Student: The target is a DUF982 domain-containing protein from Mesorhizobium: MTLVRPADGVSPGATRDGGAAMDEAWFSRPVPVANGISGEINNVLNANQAIDLLTKHWRGAGSQKHKTALRACRQAMNGGIAADLARDALIDAAREAHMLVE

The starting binder is an antibody Fv: VH: EVQLVESGGGLVQPGGSLRLSCAASGFSISLVAIHWVRQAPGKGLEWVARISTNSGRTNYADSVKGRFTISADTSKNTAYLQMNSLRAEDTAVYYCARFNLDDSGTPPYYWGQGTLVTVSS VL: DIQMTQSPSSLSASVGDRVTITCRASQDIYDFLAWYQQKPGKAPKLLIYSADNLESGVPSRFSGSGSGTDFTLTISSLQPEDFATYYCQQDFSPLSTFGQGTKVEIK

The predicted pose of the binder on its target:
């Protein structure tokens, strides 16, 4: 799945039908994060991308901030919290893991 | 301090209508979904509806679809449950709740005290 | 919908017993599982959130475990005040759902 932000700010696939559909949960601003394995720097644009990084390429997986970030990103995808709350949690976890590009 | 306060419960006849309110404080309902959960006398907990103002979505249990409408007024930080075509089986204590806010150092789950709706002749 | 199946539906136990209640989700809910205690005439009380996090003020004899689809609430040494009904809840999907409940009776 391509996770590029839509040009007009409308999330692709977002609906008002009230179904159980998930959303990538786009952040208002990217989070620059170094891959915990390769060191490659990625601009994380949404909660879906964040989950991939948090599950596959995370330095020091299993810390409380790591768990909080992963949970927040999953909640943002189901609409339970605003995407930028998940962004804040990701930043905290990335800073703790020394993966946040500042 | 996070609080949720329900109001608007009461006695209503079958076929009638009632509107419940859930006033939130200590957080913005624009940031997290608000839920209604009910419990009939002597029965288990039954999820009823959700509103997510951040995603613009609402969801309903099959038992209430077409009869109940959840809404929110973010300027008043209040969610509402409009209940129409009420039936005896809708008699329950109705709770509003917030689940799933990851705020470091605080629990993610809050419930109101509940408001009783009785549907009886 | 994600269905939550609790077992047993009821149990009787003595003070001091180790009590185990299970909850199974019909699909993967990761750690989005909460446990509640409810006494007659009272609102539900949160015990455990995120599968294994003990809520503030809850006695340490309560613990939660599991992830994915299978979850367990354990009371390590049952006390008289633990006589109640217990519910699990998933909040992974937009349609948050509850288990049917487990009534714990003191022998």
């Amino acid at each position: 799945m391509t996770l590029v932000r839509p040009a007009d700010g409308v999330s692709p696939g977002a609906t008002r039908d009230g179904g159980a559909a998930m959303d990538e949960a786009w952040f208002s601003r990217p989070v620059p994060v170094a891959n915990g394995i390769s060191g490659e720097i990625n601009n994380v644009l949404n909660a879906n991308q964040a989950i991939d990084l948090l599950t596959k390429h995370w330095r020091g997986a299993g810390s409380q901030k790591h768990k909080t970030a992963l949970r927040a990103c999953r909640q943002a995808m189901n609409g339970g919290i605003a995407a930028d709350l998940a962004r804040d949690a990701l930043i905290d976890a990335a800073r703790e893991a020394h993966m946040l590009v500042e | 301090e996070v609080q949720l306060v329900e109001s608007g419960g009461g006695l209503v006849q079958p076929g009638g209508s009632l509107r419940l309110s859930c006033a939130a404080s200590g957080f913005s309902i624009s940031l997290v979904a608000i839920h209604w959960v009910r419990q009939a006398p002597g029965k288990g907990l039954e999820w009823v509806a959700r509103i997510s103002t951040n995603s613009g979505r609402t969801n309903y249990a099959d038992s209430v679809k077409g009869r109940f409408t959840i809404s929110a007024d973010t300027s008043k930080n209040t969610a509402y449950l409009q209940m129409n075509s009420l039936r005896a089986e809708d008699t329950a204590v109705y709770y509003c709740a917030r689940f799933n806010l990851d705020d470091s150092g605080t629990p993610p789950y809050y419930w109101g005290q509940g408001t009783l709706v009785t549907v009886s002749s | 919908d994600i269905q939550m199946t609790q077992s047993p539906s009821s149990l009787s136990a003595s003070v001091g017993d180790r009590v185990t209640i299970t909850c199974r989700a019909s699909q993967d809910i990761y750690d989005f599982l909460a446990w509640y205690q409810q006494k007659p005439g009272k609102a539900p009380k949160l015990l455990i959130y995120s599968a294994d996090n003990l809520e503030s003020g809850v006695p340490s004899r309560f613990s939660g475990s599991g992830s994915g689809t299978d979850f367990t609430l354990t009371i390590s040494s049952l006390q008289p005040e633990d006589f109640a009904t217990y519910y699990c809840q998933q909040d992974f999907s937009p349609l948050s759902t509850f288990g049917q409940g487990t009534k714990v009776e003191i022998k």

Where do they meet?

Tutor: At a helical stretch bearing Arg71, Arg74 and Gln75, the loop from Gly79 to Ala82, and another loop around Gly19. Antibody residues carry H: for heavy or L: for light, numbered sequentially along each chain; target residues have no prefix. All structures and outcomes here are a model's predictions, plausible but unconfirmed by experiment.

Student: Take asparagine in place of H:Leu31, serine in place of H:Arg57 and proline in place of L:Tyr30. What changes?

Tutor: The originals hydrogen-bond to the Ala82 and Ala21 backbones and lean on Arg74, respectively. This variant is predicted to be severely damaging. It has no reliable placement, so contacts cannot identify a culprit.

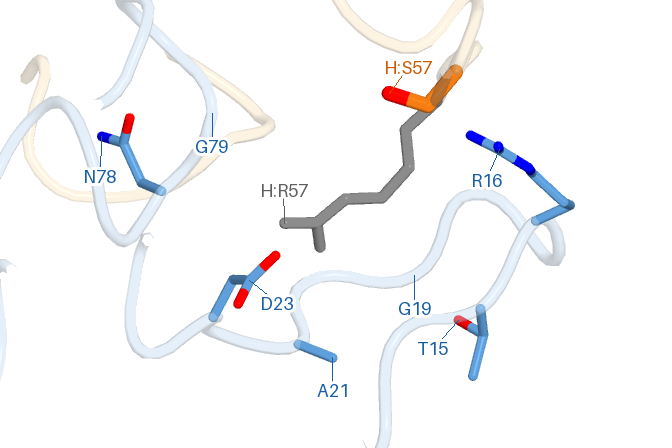
Serine in place of H:Arg57, overlaid on the earlier pose near target Ala21, with the old side chain gray, the new orange and the target blue. Here and below, any dashes link polar atoms that lie close in one sampled model; a bond that most other predictions lack is treated as absent in the text.

Student: And glutamate in place of H:Gly56, which has no consistent contact?

Tutor: That is predicted to be advantageous, and becomes the incumbent, our best design so far. The pose shifts and the glutamate forms a salt bridge with Arg5, which may help in this arrangement.

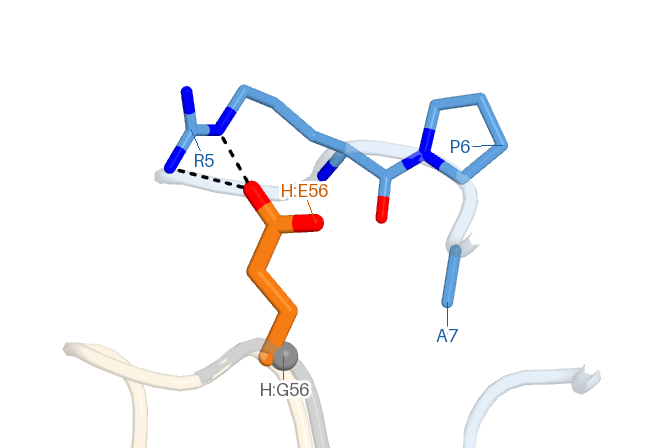
Glutamate in place of H:Gly56 near Arg5, with the old binder overlaid on the new pose.

Student: What about tyrosine in place of H:Val32, alanine in place of H:Leu101 and threonine in place of L:Ser50?

Tutor: The valine grazes Gly80 and Ile81; the other two touch Arg71, the serine with a hydrogen bond. The trio is predicted to be advantageous and is kept. Tyrosine lies against Ile81 and Leu85, alanine makes only faint contact, and threonine rests on Arg71 without the bond. Covering hydrophobic surface plausibly helps, though credit is shared.

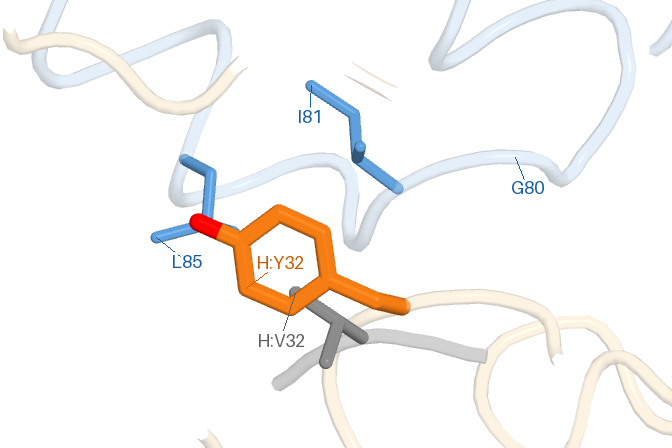
Tyrosine in place of H:Val32, beside Ile81 and Leu85.

Student: Suppose glycine returns in place of H:Glu56?

Tutor: By now the glutamate only brushes Ala7 and Val10. Reverting is predicted to be neutral, so the incumbent stands. Glycine skims Arg16; with the Arg5 bridge already gone, there seems little to lose.

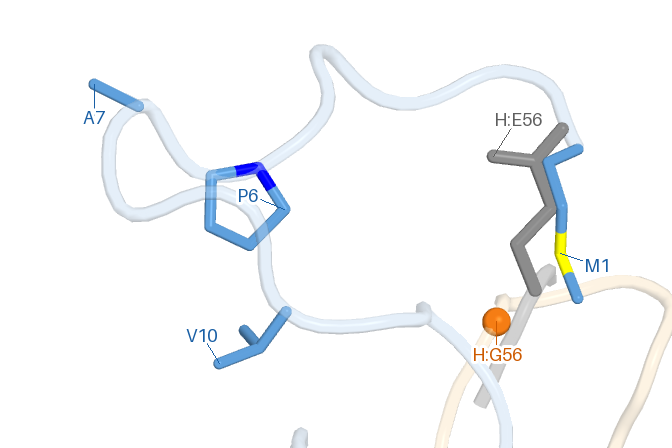
Glycine in place of H:Glu56, near Ala7 and Val10.

Student: Phenylalanine in place of H:Leu31, with tyrosine in place of L:Phe32?

Tutor: The leucine touches Ala82 and bonds to it through the backbone; L:Phe32 spans Arg71, Arg74 and Gln75. The pair is predicted to be damaging and is dropped. H:Phe31 adds Leu85, while L:Tyr32 loses Gln75 and L:Phe92 leaves Met22. These small changes do not clearly explain the setback.

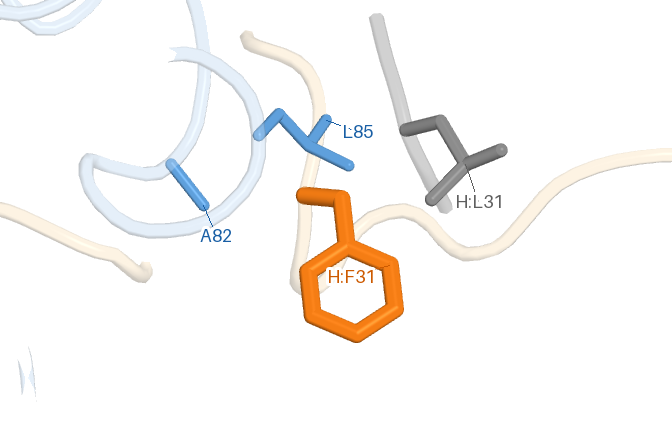
Phenylalanine in place of H:Leu31, beside Ala82 and Leu85.

Student: How about lysine in place of H:Arg50 and leucine in place of H:Asp103?

Tutor: The arginine bonds to Asn78's backbone, and the aspartate sits near the similarly charged Asp88. Predicted to be advantageous, this variant becomes the incumbent. The pose shifts, lysine preserves the bond, leucine meets Leu85, and L:Asp91 gains a bond to Asn78. Trading repulsion for hydrophobic contact is a likely reason, although neither mutation is isolated.

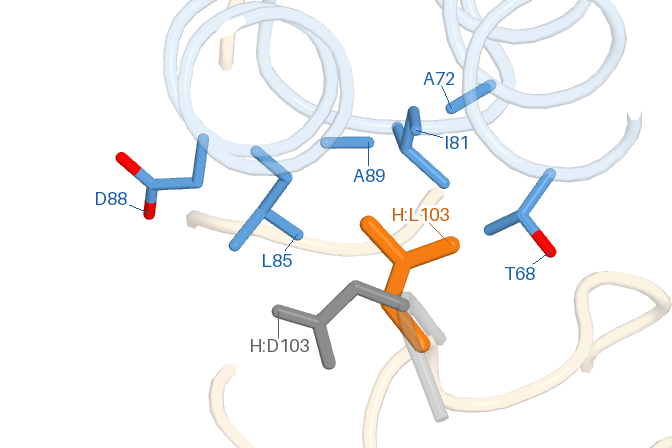
Leucine in place of H:Asp103, near Leu85 and Asp88.

Student: L:Phe92 touches Met22, and its backbone bonds to Asn78. What does tyrosine in its place do?

Tutor: It is predicted to be tolerated, without displacing the incumbent. Both interactions persist, so the hydroxyl apparently adds little.

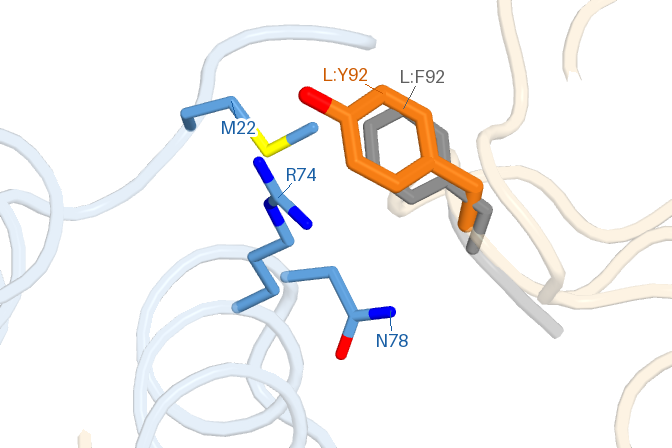
Tyrosine in place of L:Phe92, beside Met22 and Asn78.

Student: And glycine in place of H:Ala33, which nestles against Gly80 and shares a backbone bond with it?

Tutor: The prediction is that this is damaging, so alanine stays. The bond survives but the snug contact goes. Gly80 has no side chain, so the methyl probably fills space beside it; glycine may also loosen the antibody loop.

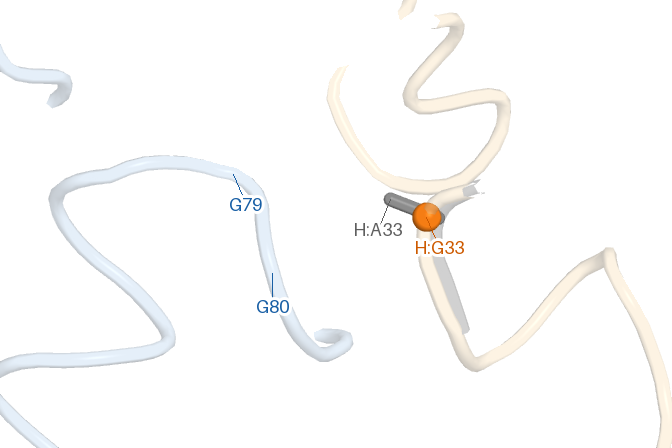
Glycine in place of H:Ala33, beside Gly79 and Gly80.

Student: Arginine in place of H:Ser55, plus isoleucine in place of H:Arg57?

Tutor: The serine grazes Asp23, while H:Arg57 forms a salt bridge with it, close to the positive Arg16. No real change is predicted, and neither is kept. H:Arg55 takes over the bridge and bonds to Ala76's backbone; isoleucine lies against Arg16. Relocating the charge may simply preserve the balance.

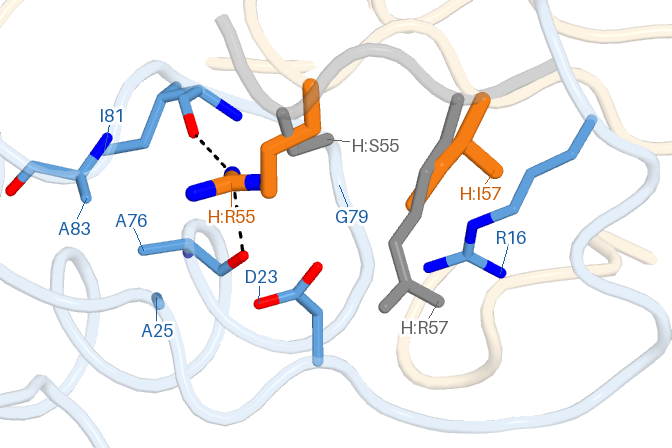
Isoleucine in place of H:Arg57 and arginine in place of H:Ser55, near Arg16 and Asp23.

Student: What if arginine in place of H:Ser55 comes with serine in place of L:Thr50 and tyrosine in place of L:Phe92?

Tutor: Those positions currently reach Asp23 faintly, Arg71, and Met22 and Asn78, respectively. The set is predicted to be tolerated, leaving the incumbent unchanged. Serine hydrogen-bonds to Arg71 and tyrosine retains the old contacts. H:Arg55 finds no stable partner, perhaps because H:Arg57 is still present.

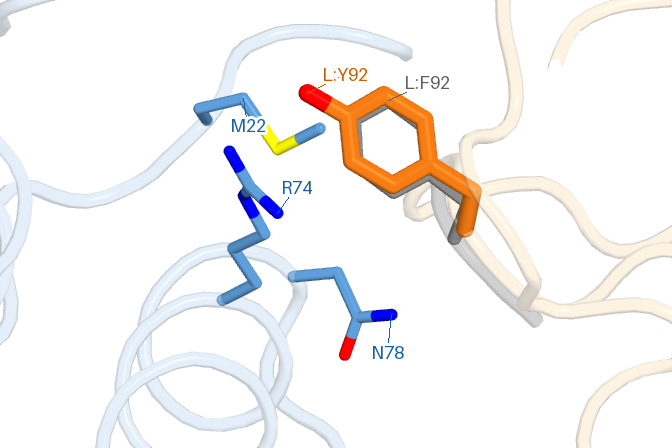
Tyrosine in place of L:Phe92, near Met22, Arg74 and Asn78.

Student: Consider glutamine in place of H:Glu56, alanine in place of L:Thr50 and asparagine in place of L:Leu95.

Tutor: The glutamate now shares a backbone bond with Arg16, threonine touches Arg71, and leucine covers Gly19 and Ala20. This is predicted to be neutral and is not adopted. The bond remains while both light-chain contacts fade, possibly offset by H:Asn54 bonding to Ile81's backbone.

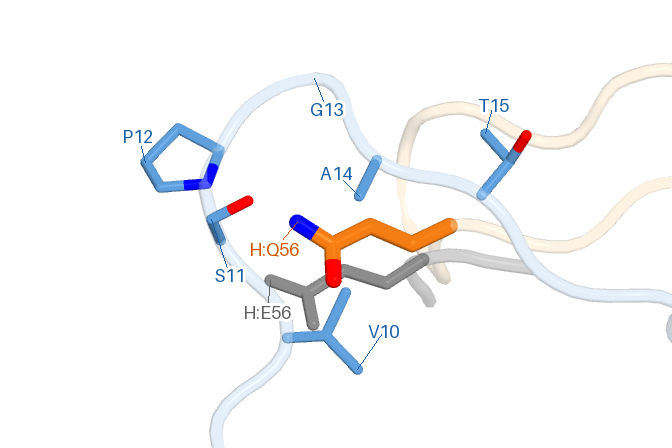
Glutamine in place of H:Glu56, near Ala14 and Thr15.

Student: Given that bond to Arg16, what about glycine in place of H:Glu56 in this incumbent?

Tutor: It is predicted to be tolerated, with no gain, so glutamate stays. Glycine makes the same bond, which needs no side chain.

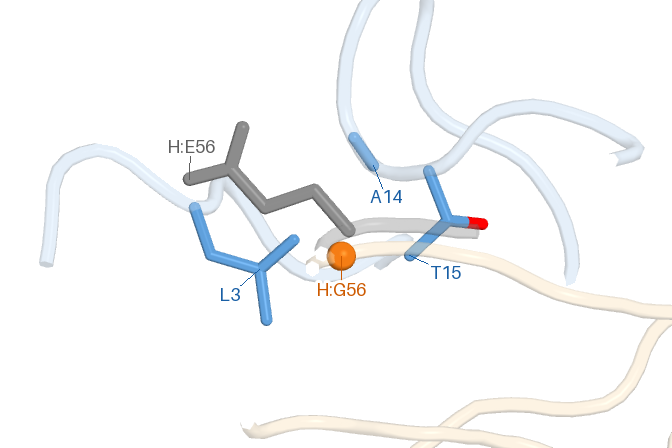
Glycine in place of H:Glu56, near Leu3, Ala14 and Thr15.

Student: Glutamate in place of H:Lys50, arginine in place of L:Tyr30 and threonine in place of L:Pro94?

Tutor: Lysine bonds to Asn78's backbone, tyrosine leans on Arg74, and proline touches Ala20, Met22 and Asn78. Severe damage is predicted, and the variant is discarded. Glutamate loses the bond, arginine faces Arg74's like charge, and threonine hardly engages. The pose shifts and H:Thr58 loses its bonds to Arg16 and Gly18. Any of the mutations could contribute; glutamate, for instance, cannot donate a hydrogen bond to a carbonyl.

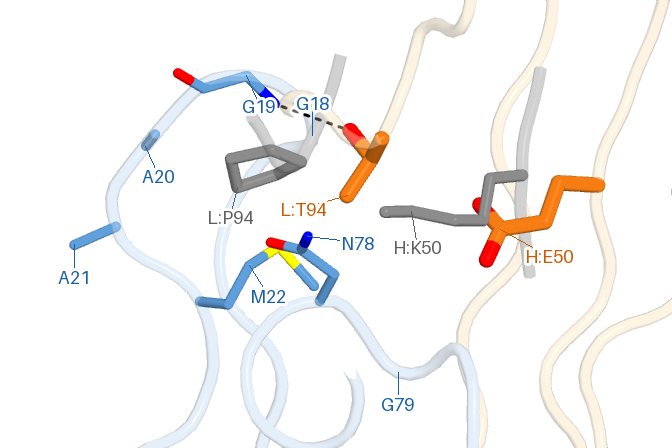
Threonine in place of L:Pro94 and glutamate in place of H:Lys50, near Ala20, Met22 and Asn78.

Student: Then tyrosine in place of H:Leu31, arginine in place of H:Ser52 and aspartate in place of H:Ser55?

Tutor: The first two bond to the Ala82 and Gly79 backbones; the third skims Asp23. Together they are predicted to be neutral, so the incumbent holds. Tyrosine adds Leu85, arginine bridges to Asp23 and bonds to the Ala76 and Ile81 backbones, and aspartate pairs with Arg16. Its closeness to the negative Asp23 may cancel those gains.

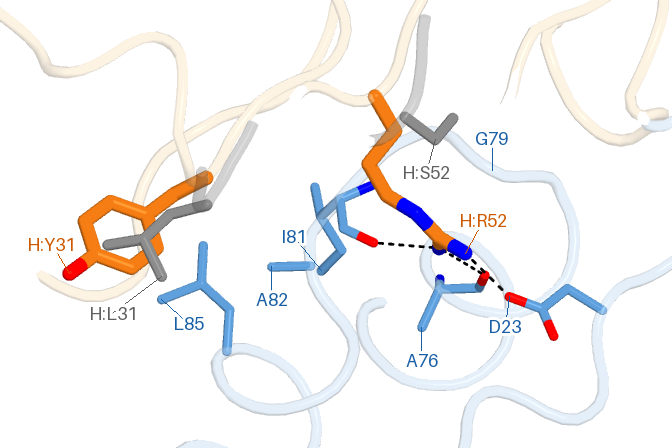
Arginine in place of H:Ser52 and tyrosine in place of H:Leu31, near Asp23, Ile81 and Leu85.

Student: How do glycine in place of H:Asn59, serine in place of H:Asn100 and methionine in place of L:Phe92 fare?

Tutor: H:Asn59 bonds to Gly19's backbone, H:Asn100 touches Gln75, Gly80 and Ile81, and the phenylalanine meets Met22 and Asn78. The variant is predicted to be tolerated but is not retained. Glycine loses its bond, serine gains one to Gly80's backbone, and methionine exchanges Met22 for Arg74. The trades seem to even out.

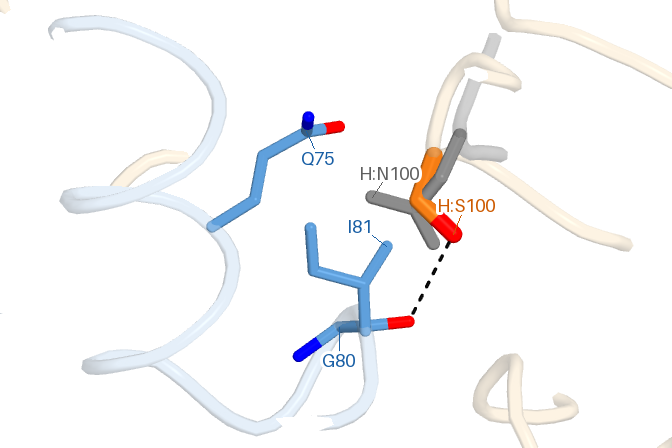
Serine in place of H:Asn100, beside Gln75, Gly80 and Ile81.

Student: Glutamine in place of L:Phe32, the ring across Arg71, Arg74 and Gln75?

Tutor: Its effect is predicted to be neutral, and phenylalanine remains. Glutamine reaches only Arg74, while H:Asn54 gains a bond to Ile81's backbone. The ring appears dispensable here.

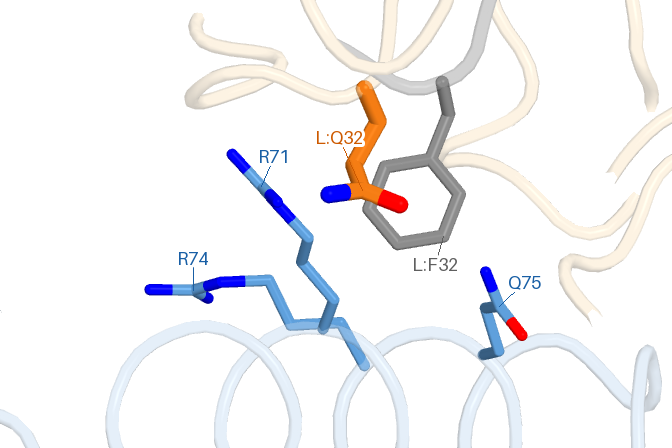
Glutamine in place of L:Phe32, beside Arg71, Arg74 and Gln75.

Student: And isoleucine in place of H:Leu103, which rests against Leu85?

Tutor: That is predicted to be tolerated, with no advantage. Isoleucine keeps the contact, suggesting that hydrophobic character matters more than branching.

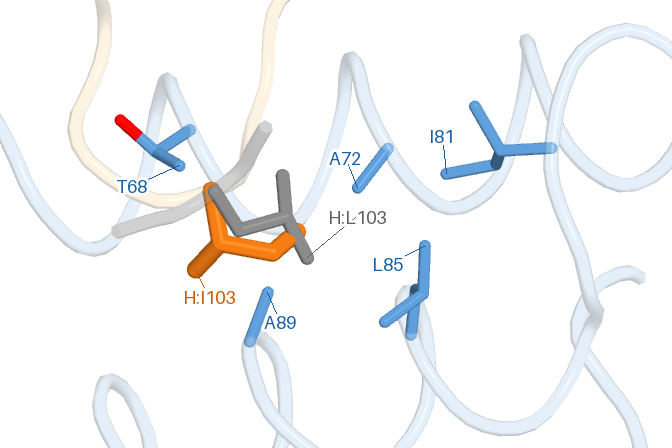
Isoleucine in place of H:Leu103, near Ile81 and Leu85.

Student: Which design comes out best overall?

Tutor: The incumbent carrying H:Tyr32, H:Lys50, H:Glu56, H:Ala101, H:Leu103 and L:Thr50, predicted to be far better than the start, with a confidently modelled interface: VH: EVQLVESGGGLVQPGGSLRLSCAASGFSISLYAIHWVRQAPGKGLEWVAKISTNSERTNYADSVKGRFTISADTSKNTAYLQMNSLRAEDTAVYYCARFNADLSGTPPYYWGQGTLVTVSS VL: DIQMTQSPSSLSASVGDRVTITCRASQDIYDFLAWYQQKPGKAPKLLIYTADNLESGVPSRFSGSGSGTDFTLTISSLQPEDFATYYCQQDFSPLSTFGQGTKVEIK

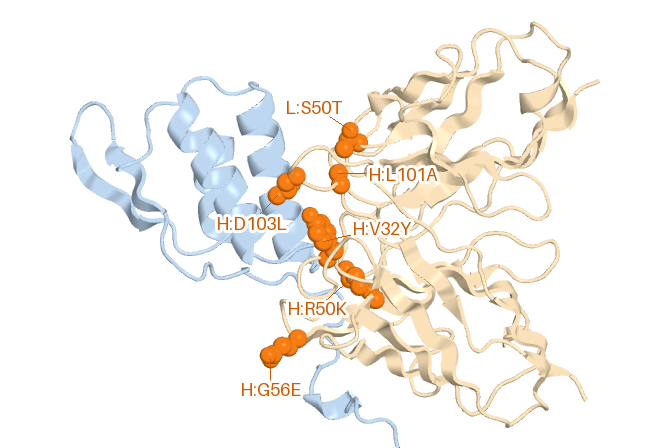
The final complex, with the target pale blue, the binder pale orange and mutated side chains as orange spheres.

Student: So what does this target want from a binder?

Tutor: The predictions favor hydrophobic cover around Ile81 and Leu85, with tyrosine at H:32 and leucine or isoleucine at H:103. They favor alanine at H:33 against Gly80, and a positive hydrogen-bond donor at H:50 for Asn78's backbone. Backbone bonds from H:31, H:33, H:56, H:58, L:91 and L:92 also hold the modelled interface, and H:56 and L:92 accept varied side chains.

They argue against glycine at H:33. More tentatively, since these come from combined mutations, they suggest keeping L:Tyr30 and L:Pro94 and avoiding an acid at H:50, an acid near Asp88, or a positive charge facing Arg74.